Substitutions in a nanobody designed against a DUF1508 protein

The target is a DUF1508 domain-containing protein from Morganellaceae: MAAGHYDLKKTKNGQFYFNLVAANGDIILSSEMYTTKAAANKGIHSVQVNSPDKTRHEVRKNKSGKPYFVLKARNHQIIAISETHANEASMKKSIQSVIKIGPTESIRDLTKQN

The starting binder is this nanobody, numbered sequentially rather than by an antibody scheme: QVQLVESGGGMVQPGGSLRLSCAASGFTFSEYNMHWVRRAPGKGPEWVSTIYAGIDYAYYADSVKGRFTISRDNAKNTLYLQMNSLKPEDTALYYCAKSKGKGILAGYELGYWGQGTQVTVSS

Here is the predicted structure of the unmutated complex.
């Protein structure tokens, strides 16, 4: 049914962020921090809208040569980042997963937990 | 035992600069996201910036973008915050913090933080 979801979270500092989570429970993308819940929800919407567009995923390598990717909005701002992957094949599978599940409207609001 | 020791705070005039340092020990520094958090008088803690484990990327709060730069030196187990164009509203106790879990996707759950270093911006 739903392949994945967003977890909307609140830190002890009272600030917000979200993760895109695959059906198997793996976190695929993590957002920046936001000062308000409304801003974090706008961030989720931005990922939903931009994730289906393959051109919004930018491949990068860390200092060890391991690949990762960032998701960009239309204005070129980075709106989410992935983990490092063992190889490009694994990273490309993760990009395809984000393209598929990023548009999901499934959001778990975890901000009411302390 | 994890230890985070901040230094480099002080008094500066508006428009001035300071560089904060955080000496880390008791854990494998390079494997963790590291953060700066500040607490202004009478206010709760405010996240300032995060630098991710193992990648060349950092996030900043909107209030400090373009003025502050987070960096790390994994060989020296030291986290830095370069603060330029300081404003009175930047006055706060600045804490270095370590993510609770390892890796980029450990997010912003803080496991440990130091005693803080005071930054005061006043004419």

All structures and outcomes here are computed predictions rather than measurements, and real binding may differ.

Step 1. With the starting nanobody as the reference, what is the effect of valine in place of its Ile55, methionine in place of Tyr59 and isoleucine in place of Tyr108? Result: The combination is predicted to be damaging. In the reference, CDR2 residue Ile55 rests on target Tyr68, and Tyr59 on target Ser31 and Glu32. In CDR3, Tyr108 lies against target Tyr17, Glu32 and Met33 and hydrogen bonds to the Ser31 backbone. The variant cannot be placed reliably on the target, and no single substitution can be blamed.

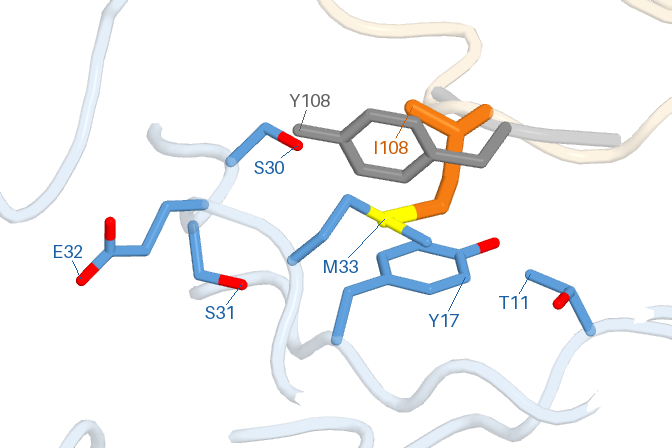
Isoleucine (orange) in place of binder Tyr108 (gray), with target residues including Tyr17, Ser31, Glu32 and Met33 (blue). The close-ups each come from a single predicted structure, whose polar contacts are dashed; only those that persist from model to model count as bonds in the text.

Step 2. How does the binder fare with serine in place of Leu110, in CDR3? Result: It is less likely to bind, by the model. Leu110 only grazes target Asn13, yet with serine the binding arrangement becomes uncertain. So faint a contact does not explain this; a hydrophobic side chain here may help support the loop.

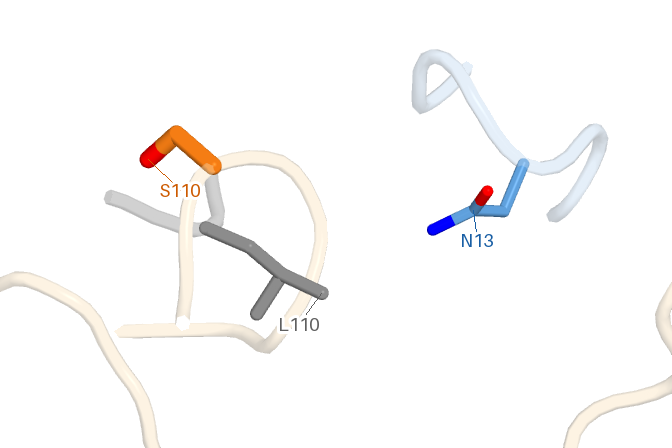
Serine in place of binder Leu110, with target Asn13.

Step 3. What does aspartate in place of Tyr57 do in CDR2? Result: It is predicted to be tolerated, with no clear gain, so the reference stays. Tyrosine contacts target Ile78 and Ile81, whereas aspartate forms a salt bridge with target Arg60 and a hydrogen bond to Tyr68. Binder Tyr59 picks up the contact with target Ile78. The new interactions appear roughly to offset the lost hydrophobic packing.

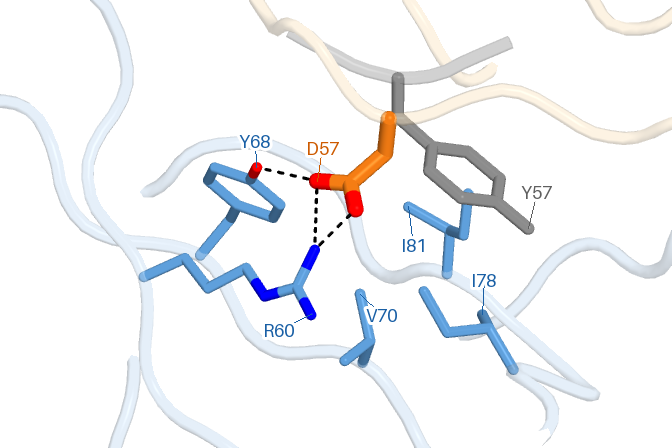
Aspartate in place of binder Tyr57, with target Arg60, Tyr68, Ile78 and Ile81.

Step 4. What if the binder has aspartate in place of Gly54, glutamate in place of Lys100 and methionine in place of Leu110? Result: This is a better predicted binder and becomes the reference. In CDR2, Gly54 only brushes target Asn62 and Lys63, while Asp54 shares a backbone-to-backbone hydrogen bond with Lys63. In CDR3, Glu100 just reaches target Lys12, where Lys100 has no stable contact, and Met110 lightly touches target Met33 as well as Asn13. Added negative charge plausibly suits the two target lysines, but the three contributions cannot be separated.

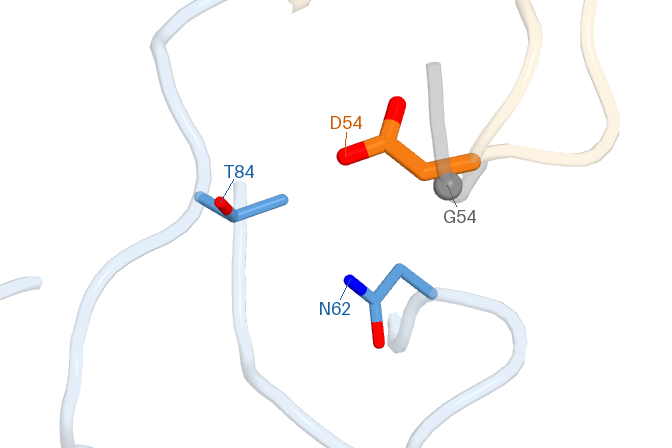
Aspartate in place of binder Gly54, with target Asn62 and Thr84.

Step 5. What follows from threonine in place of Ser99 and aspartate in place of Glu109, both in CDR3? Result: The pair is predicted to be helpful and is carried forward. Neither residue at position 99 makes a lasting contact with the target. Asp109 keeps the hydrogen bond to the backbone of target Lys12, and its packing shifts from target Thr11 to Lys12. The shorter acid may fit better beside the lysine, though threonine could also act through loop shape.

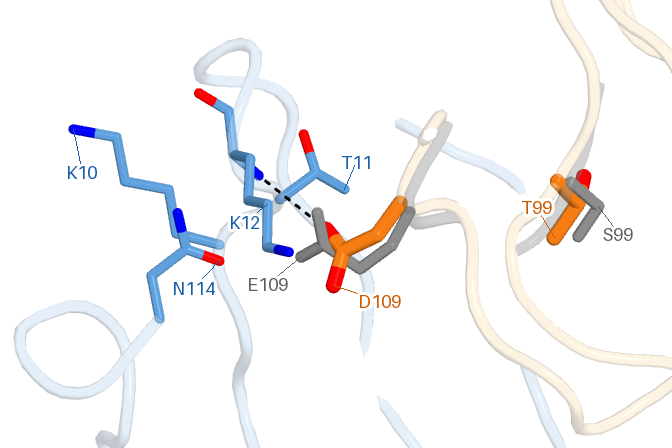
Aspartate in place of binder Glu109 and threonine in place of Ser99, with target Lys10, Thr11 and Lys12.

Step 6. How do tryptophan in place of Tyr57 and leucine in place of Tyr108 affect the binder? Result: Together they are predicted to be harmful. Trp57 retains target Ile78 and Ile81 and adds Glu32, and binder Met110 settles against target Asn13. Leu108, however, keeps only target Met33, losing Tyr17, Glu32 and the hydrogen bond to Ser31. That loss is a likely cause, although this step does not isolate it.

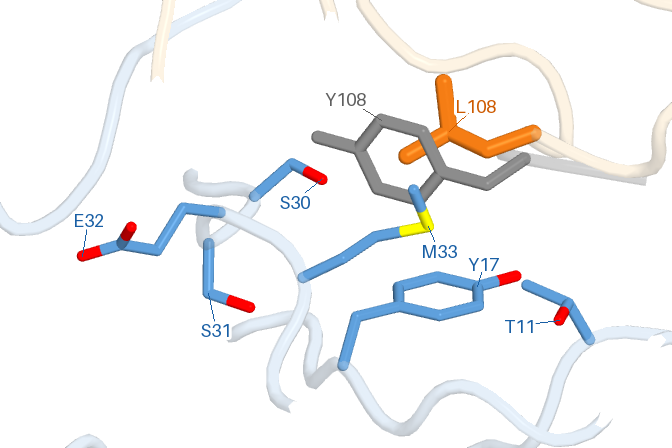
Leucine in place of binder Tyr108, with target Tyr17, Ser31, Glu32 and Met33.

Step 7. What happens with methionine in place of Ile55, in CDR2? Result: The variant is a poorer predicted binder. In the current reference, Ile55 touches both Tyr68 and Ile81 of the target, while methionine touches only Tyr68. A compact, branched side chain seems to bridge these two residues better than a long, flexible one.

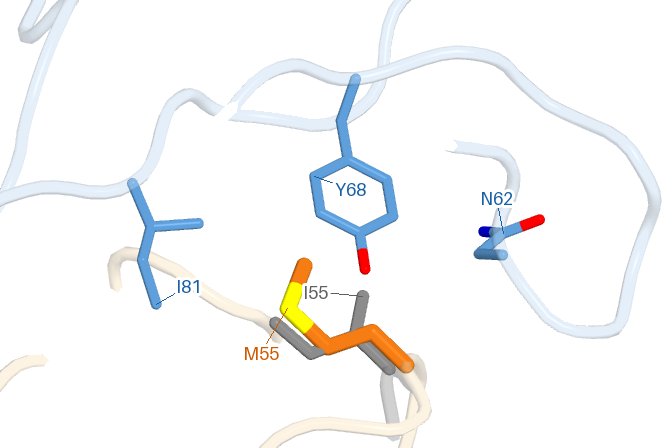
Methionine in place of binder Ile55, with target Asn62, Tyr68 and Ile81.

Step 8. What is the effect of valine in place of the binder's Tyr57? Result: It is predicted to be advantageous, and this design becomes the reference. Valine covers target Ile78 and Ile81, as tyrosine does. Nearby, binder Asp56 gains a backbone hydrogen bond to target Arg60, and binder Tyr59 meets target Ile78. A small hydrophobic residue may let CDR2 sit closer while preserving the packing that aspartate gives up at this position.

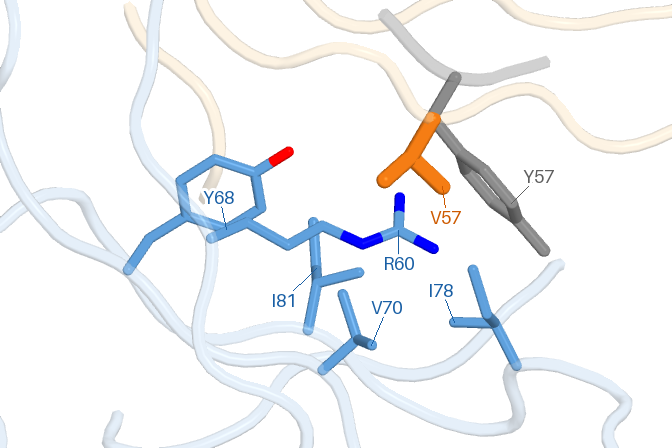
Valine in place of binder Tyr57, with target Arg60, Tyr68, Ile78 and Ile81.

Step 9. How does the binder respond to aspartate in place of Tyr108? Result: It is far less likely to bind, by the model. Aspartate reaches only target Met33, losing Tyr17, Glu32 and the hydrogen bond to the Ser31 backbone. Binder Val57 also parts from target Ile78. A short, charged side chain probably cannot cover the surface that the ring does, and is costly to shield from water.

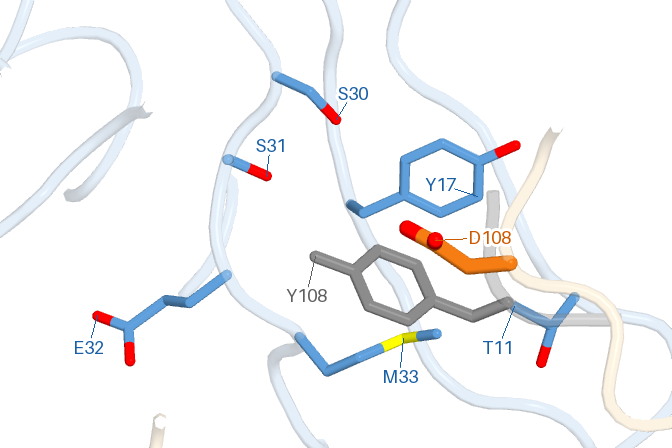
Aspartate in place of binder Tyr108, with target Tyr17, Ser31, Glu32 and Met33.

Step 10. What if the binder carries arginine in place of Asp56, isoleucine in place of Tyr59 and methionine in place of Ile104? Result: The set is predicted to be very damaging. Asp56 makes backbone hydrogen bonds to target Arg60 and Tyr68, whereas arginine merely skims these and Lys63, perhaps repelled by the positive charges. Ile59 keeps target Glu32 but loses the tyrosine's packing and hydrogen bond with Ile78. In CDR3, Met104 contacts target Ile81 just as isoleucine does. The losses point to CDR2 without singling out either substitution there.

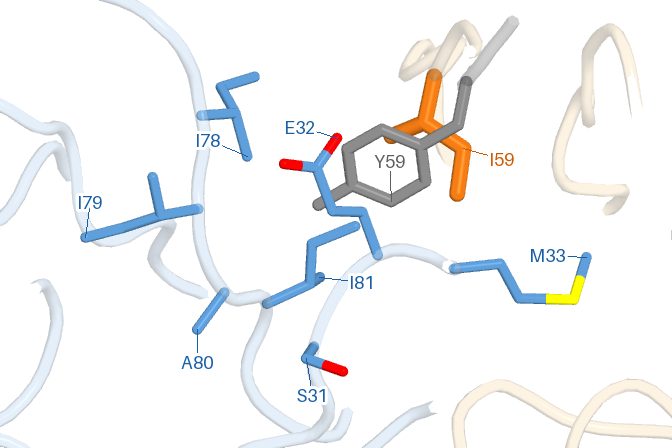
Isoleucine in place of binder Tyr59, with target Glu32, Ile78 and Ile81.

Step 11. What does threonine in place of Asp109 do in CDR3? Result: It makes a poorer predicted binder. Aspartate lies against target Lys12 and hydrogen bonds to its backbone, but threonine finds no consistent partner. The salt bridge from binder Glu100 to target Lys12 disappears too, suggesting that the two acidic residues hold this lysine together.

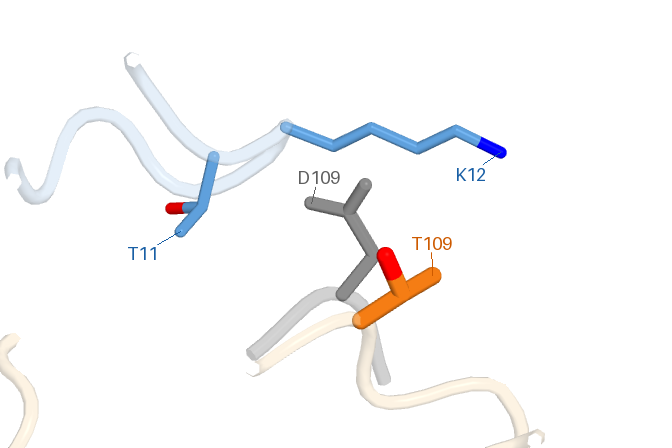
Threonine in place of binder Asp109, with target Thr11 and Lys12.

Step 12. How does the binder fare with asparagine in place of Asp54, valine in place of Ile104 and tryptophan in place of Leu105? Result: The trio is predicted to be harmless but no real improvement, and is not kept. Asn54 bonds to target Asn62 through a backbone hydrogen bond and also reaches Glu83. Val104 extends from target Ile81 to Ser82 and Glu83, with a backbone hydrogen bond to the latter. Trp105 keeps target Ile27 and Glu83 and adds Ile28, Leu29, Ser30 and Ser82, while binder Val57 loses target Ile78. A broader interface does not by itself improve the prediction.

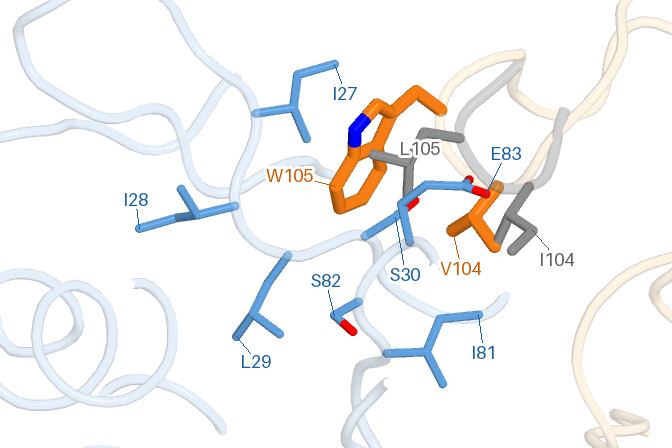
Tryptophan in place of binder Leu105 and valine in place of Ile104, with target Ile27 to Ser30 and Ile81 to Glu83.

Step 13. What follows from phenylalanine in place of Tyr52, in CDR2? Result: By the model, this design is more likely to bind, and it becomes the reference. Both rings rest on target Ile81. Binder Asp54 trades packing against target Asn62 for a backbone hydrogen bond to it, and binder Val57 leaves target Ile78. These shifts do not clearly explain the gain, though removing the hydroxyl may suit the nonpolar isoleucine.

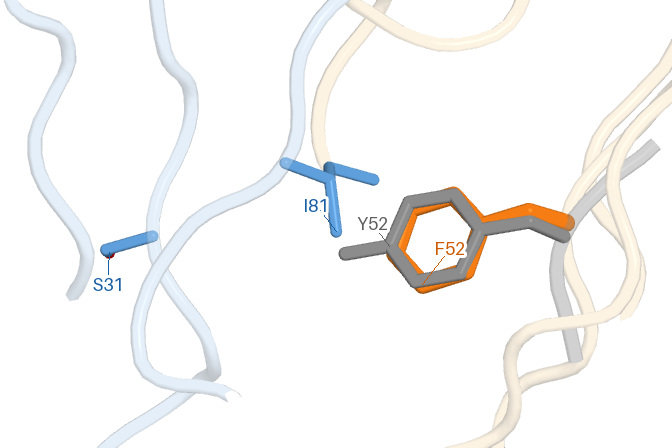
Phenylalanine in place of binder Tyr52, with target Ser31 and Ile81.

Step 14. What happens with valine in place of the binder's Tyr59? Result: The substitution is predicted to be harmful. Valine still touches target Glu32 but neither contacts Ile78 nor bonds to its backbone. Binder Asp56 also loses its backbone hydrogen bonds to target Arg60 and Tyr68. New contacts elsewhere, including framework Pro45 with target Asn13, apparently cannot make up for tyrosine's reach and hydroxyl.

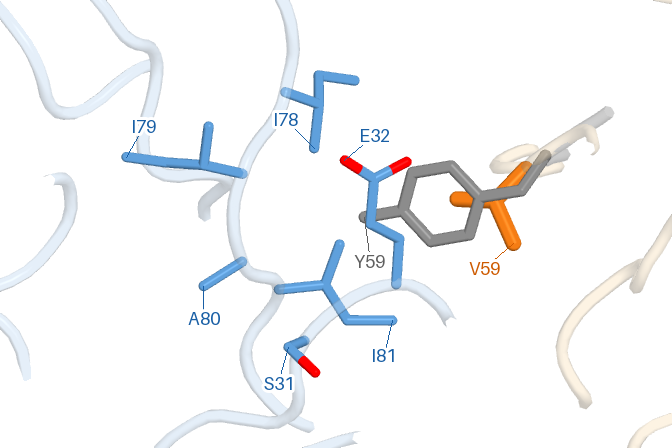
Valine in place of binder Tyr59, with target Ser31, Glu32 and Ile78.

Step 15. What is the effect of isoleucine in place of Leu105, in CDR3? Result: A poorer predicted binder emerges. Isoleucine keeps target Ile27 and Glu83 and adds Ser30, so local contacts do not account for the decline. In CDR2, backbone hydrogen bonds form to target Lys63 while those to Asn62 and Tyr68 are lost. Branching close to the backbone may alter how the whole nanobody sits.

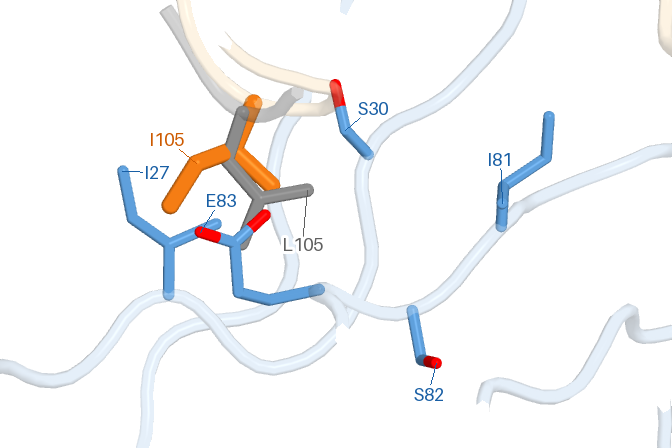
Isoleucine in place of binder Leu105, with target Ile27, Ser30 and Glu83.

Step 16. What does isoleucine in place of the binder's Tyr108 do on its own? Result: It is predicted to be highly damaging. Isoleucine retains target Tyr17 and Met33 but loses Glu32 and the hydrogen bond to the Ser31 backbone. Binder Asp109 also lets go of target Lys12. Hydrophobicity alone seems insufficient here, since isoleucine, leucine and aspartate all lack the ring and hydroxyl, and every design carrying one of them at this position fares worse.

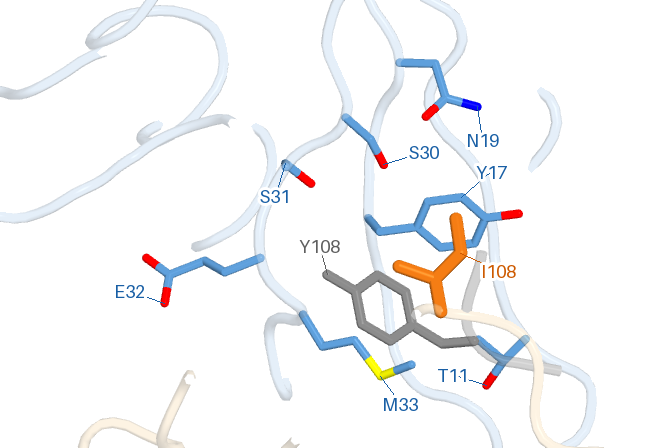
Isoleucine in place of binder Tyr108, with target Tyr17, Ser31, Glu32 and Met33.

The best design overall is the reference from step 13, a far better predicted binder than the start, with a confidently modelled interface. It carries Phe52, Asp54, Val57, Thr99, Glu100, Asp109 and Met110: QVQLVESGGGMVQPGGSLRLSCAASGFTFSEYNMHWVRRAPGKGPEWVSTIFADIDVAYYADSVKGRFTISRDNAKNTLYLQMNSLKPEDTALYYCAKTEGKGILAGYDMGYWGQGTQVTVSS

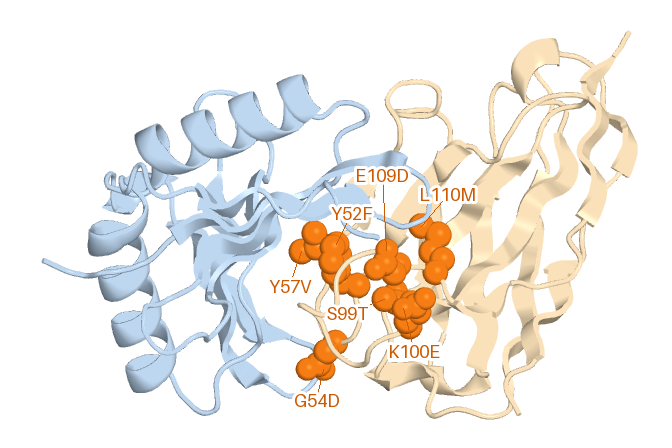
The final complex, with the target in pale blue, the binder in pale orange and side chains that differ from the start as orange spheres.

Against this target, the predictions favor a hydrophobic cluster around target Ile81, formed by binder Phe52, Ile55, Val57 and Ile104. They prefer a ring without a hydroxyl at 52, isoleucine over methionine at 55 and a small nonpolar side chain at 57. Leucine at 105 covers target Ile27 and Glu83, and framework Trp47, never varied, covers target Gln15 and Met33.

They also favor tyrosines at binder positions 59 and 108, each combining packing with a hydrogen bond to the target backbone. Acidic binder residues appear to suit the basic patches, with Asp54 and Asp56 near target Arg60 and Lys63, and Glu100 and Asp109 at target Lys12. The predictions argue most strongly against replacing binder Tyr108 with an aliphatic or short acidic residue. They also disfavor valine at 59, isoleucine at 105, threonine at 109, serine at 110 and, less certainly, a positive charge at 56.